# Fitting a minibinder to a Methanoplanus acetyltransferase

The target is a GCN5-related N-acetyltransferase from Methanoplanus: METGIYRDSDFSGILSLDSQSGTDSYASAVYFRHAASIHADTFLVARDEERNIAGYCIGGIIPGNPEDGWILKIYVDCQRRHEGIGRRLLEETIGVLEDSGVKKICLTVSPANEPALLLYQRYGFTPEERIKDYFGEGEDRFLMVRNKSHPEV

The starting design is a 92-residue minibinder: SAEEFVKAILRLGGKNLGDVEDEEIEELEEKYGKYVESELEEVLKKMSSKELVTLMFGLTIIERMLKRIGSPLAEVAKKALEKAEEVYEEMQ

Predicted structure:
């Protein structure tokens, strides 16, 4: 299992993985193409020995708040979820964001996604807010925040 | 009591919940299995919005853990979460 920066050859594999979540394929294609440009340094992909895409994580920095990093999206192949891929992707994306100088990292997560809640808490994210209908009716989110615990040299 | 239940959940919510053992969840069940829902609202209304967010997070995970072991307390935790959500929304 290898993790590294997104390459354009990963696009179709990422789109295929995203279809597992039931997302509109056109909207997903637009999103990933833009993420590959805007978040190029923080778009990480996990690839197995056969070069299949096992998961991805998209980090970002808010232009108006350069000290604020975000985990914008993380997804792992539903058939590969007990292999620590999500943990590895999250660790590496946090590392890249913090090395870039951000002081905190934010994300939102569905309260229904218990595995993600546990993963984020393990990596120092704590709930800051509960936002009702964030992505539409019934789509509540926890806003979770990780503060940088020590200065990097 | 409702206060003790809330304190127990807040304490567990302050830990890495993935590291909470099933034995700790079983102890919670034994101590608070006769929990009275009607007292909970008074306790929740005295909490800050930050405390409520922490409680809701803890309840979300503990309800799932209780369901995994087949505990009838999962339903109590679910109702506590729903009440906490109502109180929190009123503060917003």
């Amino acid at each position: 299992m290898e993790t590294g920066i997104y390459r354009d050859s990963d696009f179709s594999g990422i789109l295929s993985l995203d279809s597992q979540s039931g997302t509109d394929s056109y909207a997903s294609a637009v999103y990933f193409r833009h993420a590959a440009s805007i978040h190029a340094d923080t778009f990480l992909v996990a690839r197995d020995e056969e070069r299949n895409i096992a998961g991805y994580c998209i980090g970002g920095i808010i232009p108006g708040n350069p000290e604020d990093g975000w985990i914008l999206k993380i997804y792992v192949d539903c058939q590969r979820r007990h292999e620590g891929i999500g943990r590895r992707l999250l660790e590496e994306t946090i590392g890249v964001l913090e090395d870039s100088g951000v002081k905190k990292i934010c994300l939102t997560v569905s309260p229904a996604n218990e595995p993600a809640l546990l993963l984020y808490q393990r990596y120092g994210f704590t709930p800051e807010e509960r936002i009702k209908d964030y992505f539409g009716e019934g789509e509540d989110r926890f806003l979770m925040v990780r503060n940088k615990s020590h200065p990097e040299v | 009591s409702a206060e003790e239940f809330v304190k127990a959940i807040l304490r567990l919510g302050g830990k890495n919940l993935g590291d909470v053992e099933d034995e700790e969840i079983e102890e919670l069940e034994e101590k608070y299995g006769k929990y009275v829902e009607s007292e909970l609202e008074e306790v929740l209304k005295k909490m800050s919005s930050k405390e409520l967010v922490t409680l809701m997070f803890g309840l979300t995970i503990i309800e799932r853990m209780l369901k995994r072991i087949g505990s009838p307390l999962a339903e109590v935790a679910k109702k506590a979460l729903e009440k906490a959500e109502e109180v929190y929304e009123e503060m917003q």

The site combines a helical stretch of the target, from Glu114 to Arg122, with strands carrying Pro127 to Arg130, Phe142 and Met144. The binder lays helix 4 across it, flanked by helix 5 and by helix 1 with its following loop.

All structures and binding changes here are computed predictions, not observations. Each step mutates the best binder so far, called the template.

## The middle of helix 4 and its flanks

Step 1 makes Phe57Leu and Thr60Val. Phe57 nestles among the target's Leu117, Gln121, Pro127, Phe142 and Met144, while Thr60 rests on target Pro111. The binder bearing both is predicted to engage the target far less tightly than the template does. No reliable bound arrangement emerges. Leucine may be too small to replace the ring, though losing the threonine hydroxyl could also matter.

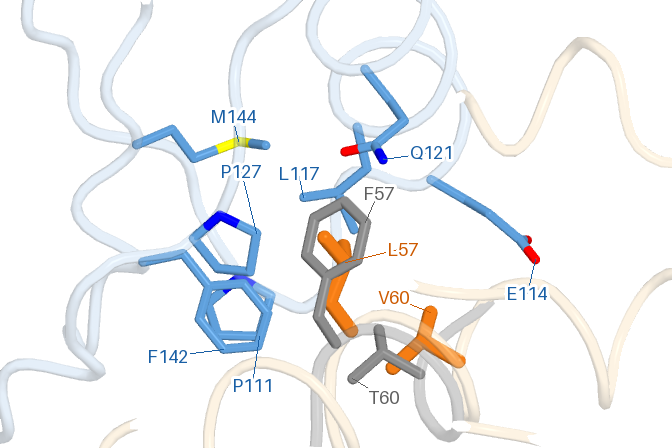
Phe57Leu and Thr60Val, with old side chains in gray, new ones in orange, and target residues including Pro111, Leu117 and Phe142 in blue. Each close-up shows one of several predicted models, with close polar atoms joined by dashes; a bond that most other predictions lack is treated as absent in the text.

Step 2 pairs Phe57Leu with Asp19Ala, in a loop where the aspartate forms a salt bridge with target Arg122. Predicted affinity falls sharply relative to the template, and the binder again has no clear placement. Suspicion falls on the shared Phe57Leu, although it is never tested alone.

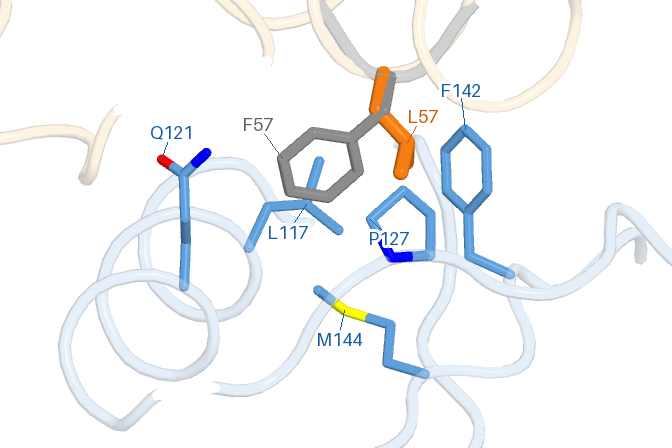
Phe57Leu laid onto the template's pose, among target Leu117, Gln121, Pro127, Phe142 and Met144.

Step 3 introduces Met56Asp and Glu89Trp. Met56 lies against target Arg130 and Phe142, and Glu89, on helix 5, pairs with target Lys132. Set against the template, this variant is modelled to bind far more weakly. Its contacts cannot be trusted, but burying a short, charged aspartate beside an aromatic ring is plausibly costly, and the bulky tryptophan may contribute.

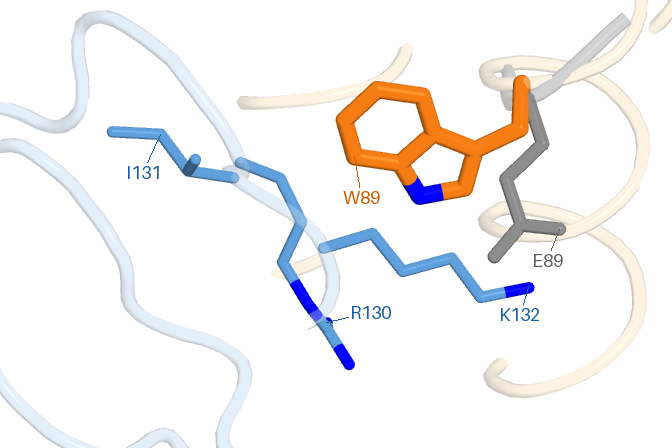
Glu89Trp laid onto the template's pose, near target Arg130, Ile131 and Lys132.

Step 4 tries Val53His and Tyr88His. Val53 sits on the target strand from Pro127 to Glu129, while Tyr88 leans on target Arg130 and hydrogen-bonds to its backbone. Following these mutations, the computed complex is much less stable, with no dependable pose. Histidine may be too bulky and polar for the valine's place and too short for the tyrosine's bond. The starting design remains the template.

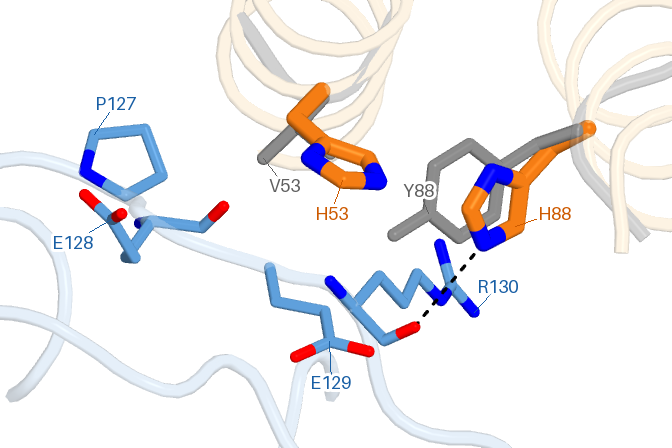
Val53His and Tyr88His beside the target strand from Pro127 to Arg130.

## Around the target helix and away from the contact surface

Step 5 makes Glu21Ser in a loop and Met91Leu in helix 5, where neither original residue keeps contact with the target. The pair is expected to raise affinity and joins the template. The new residues make no steady contact either, so the interface does not explain the gain.

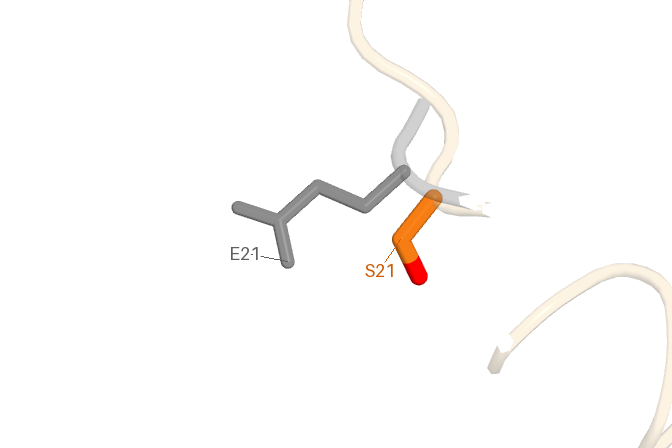
Glu21Ser, with no target residue close enough to draw.

Step 6 brings Leu10Gln to helix 1 and Gly58Asn to helix 4, again at positions without lasting target contacts. Together they strongly disfavor predicted binding and are dropped. The binder adopts a different pose, with Asn58 grazing target Arg130 and Phe142. Leucines often hold helical bundles together, so a polar glutamine might disturb the binder's own packing.

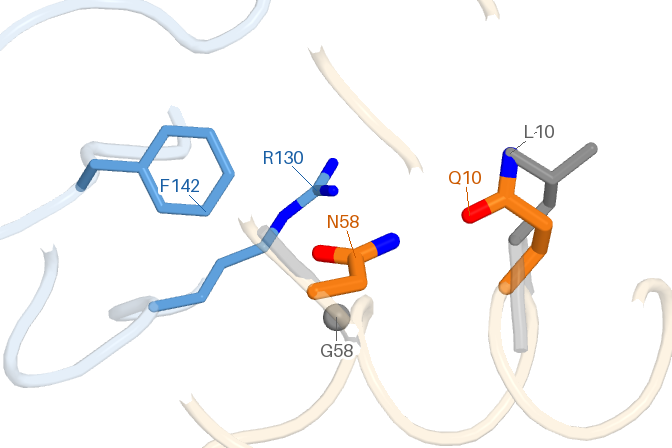
Gly58Asn and Leu10Gln, with the old binder laid onto the new pose near target Arg130 and Phe142.

Step 7 combines Leu17Glu and Met65Lys. Leu17 rests against target Gln121 and makes a backbone hydrogen bond to it, while Met65, on helix 4, has no steady target partner. This binder is predicted to hold the target far less tightly than the template does. It finds no convincing pose, perhaps because two charges now occupy places suited to nonpolar side chains.

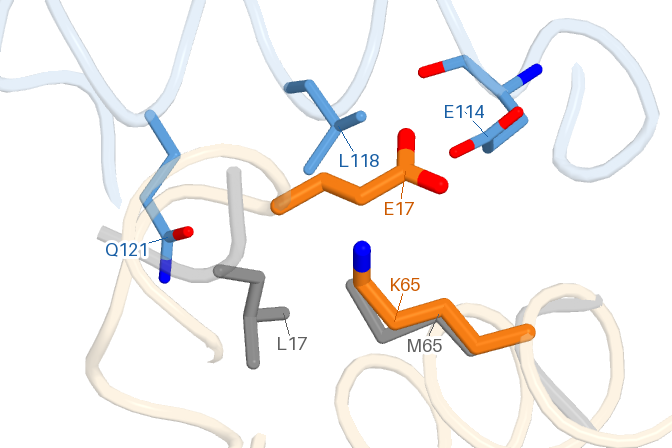
Leu17Glu and Met65Lys laid onto the template's pose, near target Glu114, Leu118 and Gln121.

Step 8 makes Lys15Glu in helix 1 and Leu73Tyr in helix 5. Lys15 bonds to target Gln121 through its backbone, and Leu73 is off the interface. Predicted affinity increases, and both mutations enter the template. Glu15 keeps the bond, which needs no particular side chain, Tyr73 stays out of contact, and binder Leu17 stops resting against Gln121. None of this clearly accounts for the improvement.

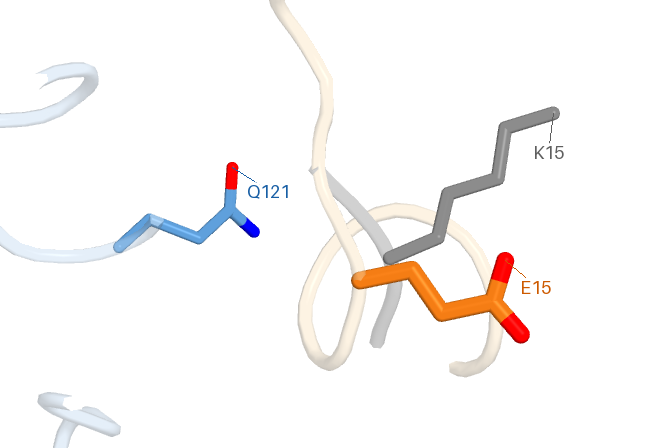
Lys15Glu next to target Gln121.

Step 9 pairs Lys7Glu, at a helix 1 position without target contact, with Met65Lys. In this template, Met65 brushes target Glu114. The variant is modelled to bind far more weakly, and its placement is uncertain. Lysine might seem a natural partner for Glu114, but both variants containing Met65Lys fare badly, suggesting that the methionine's nonpolar bulk is more useful.

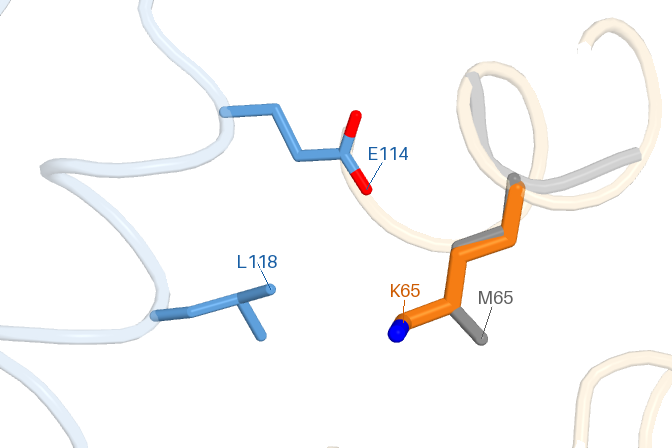
Met65Lys laid onto the template's pose, beside target Glu114 and Leu118.

Step 10 combines Gly58Asn with Glu90Lys in helix 5. Neither old residue touches the target consistently. Following the change, the computed complex is more stable, and this variant becomes the template. Asn58 just reaches target Gln121, while Lys90 finds no steady partner, so the cause is unclear. Asparagine can evidently fit here, which points toward Leu10Gln as the trouble in step 6.

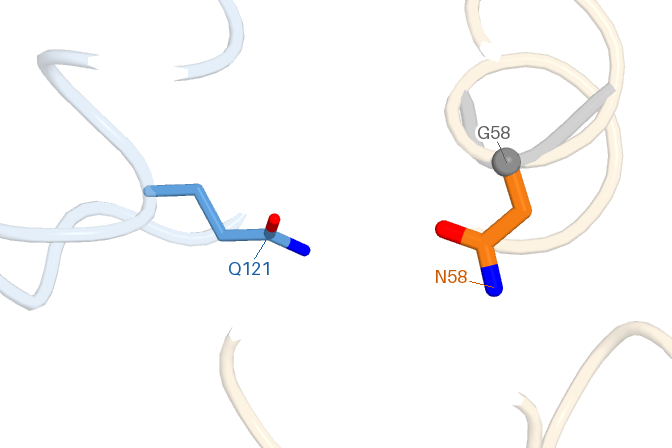
Gly58Asn beside target Gln121.

## Along helices 4 and 5

Step 11 reverses two charges with Lys50Asp and Glu89Arg. Lys50 forms a salt bridge with target Glu128, and Glu89 another with target Lys132. The mutations are expected to leave affinity about intact, and the template stays as it is. Both bridges vanish, as does the contact between binder Val53 and target Phe142. Such peripheral ion pairs may be worth little because water competes for the charges.

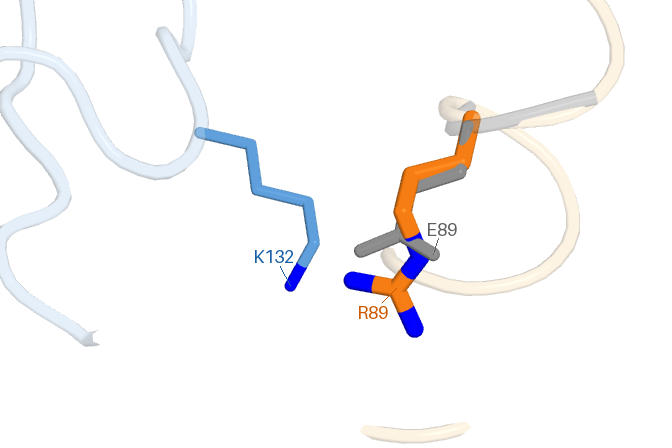
Glu89Arg near target Lys132.

Step 12 makes Ile61Gln and Glu89Asn. Ile61 presses against the target's Leu117 and Leu118, and Glu89 still pairs with Lys132. These mutations strongly disfavor binding in the prediction and are set aside. Gln61 keeps only Leu117 and Asn89 scarcely reaches Lys132, although binder Arg64 gains a salt bridge to target Glu114. A polar amide is probably a poor cover for two leucines.

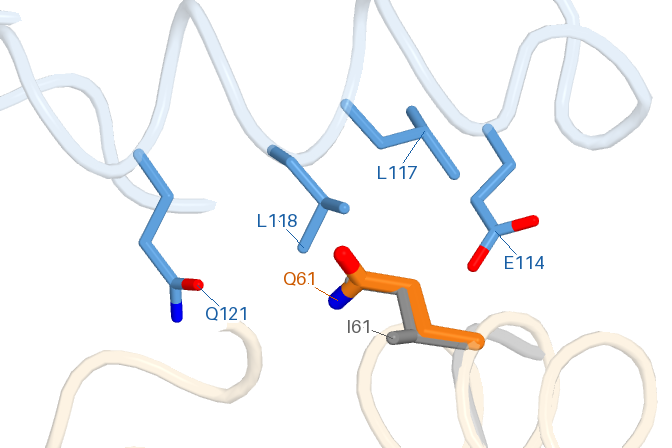
Ile61Gln among target Glu114, Leu117, Leu118 and Gln121.

Step 13 couples Asn58Tyr with Glu89Asn, replacing the residue that skims target Gln121 and the one that bridges to Lys132. The resulting binder is predicted to engage the target more tightly than the template does, and takes its place. Tyr58 only skims Gln121 too, and Asn89 has no steady contact. Elsewhere, binder Val53 gains target Arg130, Arg64 gains Ala112, and Met56 loses Phe142.

A subtle resettling of helix 4 may underlie the gain, though neither mutation can take sole credit. Since Glu89Asn is tolerated here, Ile61Gln is the likelier cause of the loss in step 12.

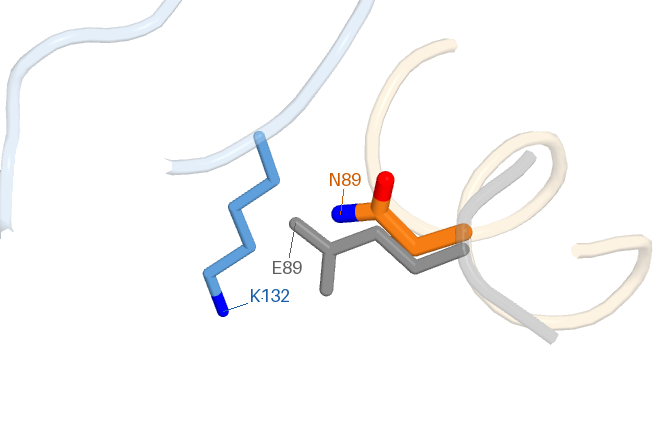
Glu89Asn near target Lys132.

Step 14 tries Thr54Glu and Ile61Tyr. Thr54 lightly touches target Pro127, while Ile61 covers the target's leucine pair. Predicted affinity decreases steeply relative to the template. Glu54 remains at the fringe of Pro127, and Tyr61 meets target Glu114 and Leu118 but loses Leu117. As with glutamine, just one leucine stays covered, suggesting that isoleucine's compact, branched shape matters. The added charge at position 54 may also hurt.

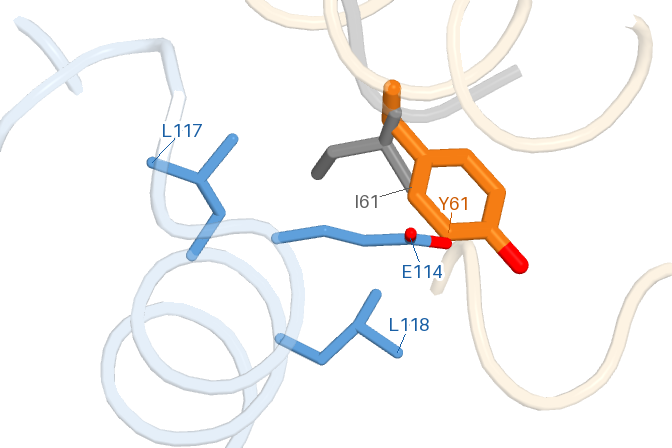
Ile61Tyr against target Glu114, Leu117 and Leu118.

Step 15 introduces Gly13Leu and Arg64Gln. Gly13, in helix 1, makes a backbone hydrogen bond to target Gln121, and Arg64 lies along target Ala112 and Glu114. Compared with the template, the variant is modelled to bind far more weakly.

Gln64 keeps both neighbors and adds a hydrogen bond to the backbone of target Pro111. Other contacts appear too, including a bond from binder Tyr58 to Gln121. However, binder positions 13 and 17 lose their backbone bonds to Gln121, and Asp19 loses its bridge to target Arg122. Leucine probably distorts a segment that relies on glycine's small size and flexibility.

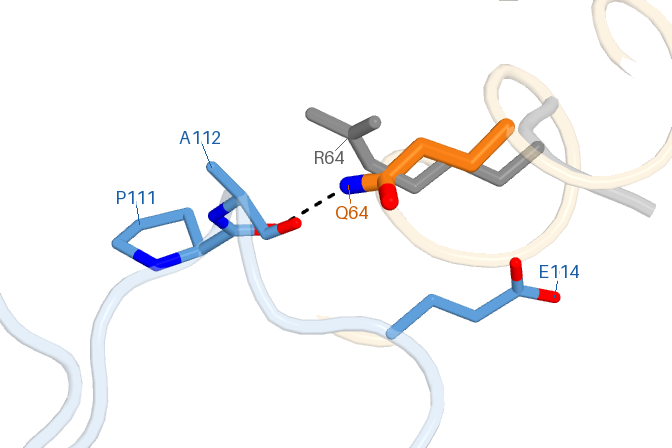
Arg64Gln beside target Pro111, Ala112 and Glu114.

Step 16 makes Tyr58Thr and Tyr88Gln. Tyr58 grazes target Gln121, while Tyr88 both lies against target Arg130 and bonds to its backbone. Following these mutations, the predicted complex is much less stable, so neither is kept. Thr58 has no steady contact, Gln88 hardly reaches Arg130, and binder Val53 loses target Arg130 and Phe142, despite gains at binder Glu15 and Glu85. Together with step 4, this suggests that position 88 needs tyrosine's ring and reach, though neither step isolates it.

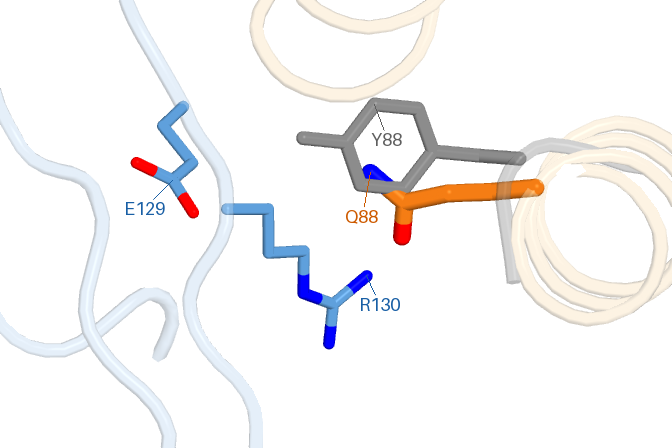
Tyr88Gln beside target Glu129 and Arg130.

## The whole interface

The best design is the one from step 13, predicted to bind far better than the start and with a confidently modelled interface. It carries Lys15Glu, Glu21Ser, Gly58Tyr (by way of asparagine), Leu73Tyr, Glu89Asn, Glu90Lys and Met91Leu.

Its sequence is: SAEEFVKAILRLGGENLGDVSDEEIEELEEKYGKYVESELEEVLKKMSSKELVTLMFYLTIIERMLKRIGSPYAEVAKKALEKAEEVYNKLQ

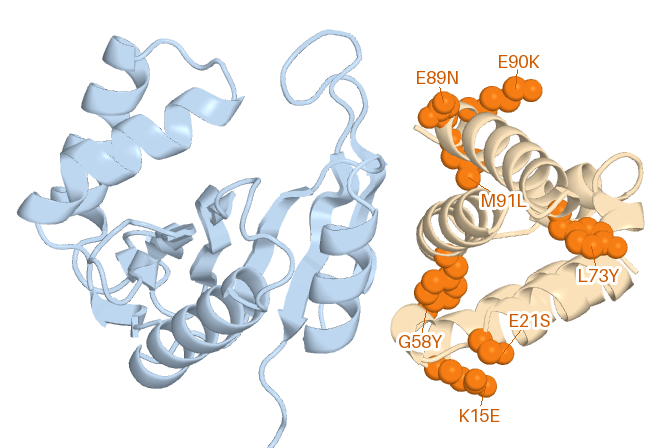
The final complex, with the target in pale blue, the binder in pale orange, and side chains that differ from the start as orange spheres.

The predictions favor a nonpolar face on binder helix 4: an aromatic Phe57 among target Leu117, Pro127, Phe142 and Met144, a branched Ile61 across Leu117 and Leu118, and Val53 and Met56 over the strands. On one flank, binder Tyr88 holds target Arg130. On the other, the backbones of Gly13 and Leu17 bond to target Gln121, with an acidic Asp19 facing Arg122.

Because the mutations come in pairs, advice on single positions is inferred. The predictions argue against shrinking the rings at binder positions 57 and 88, enlarging Gly13, changing Ile61's shape, or putting polar groups at positions 10, 17, 53, 56 and 65. The salt bridges from positions 50 and 89 appear dispensable. The favored designs keep the central side chains and vary those at the rim or away from the target.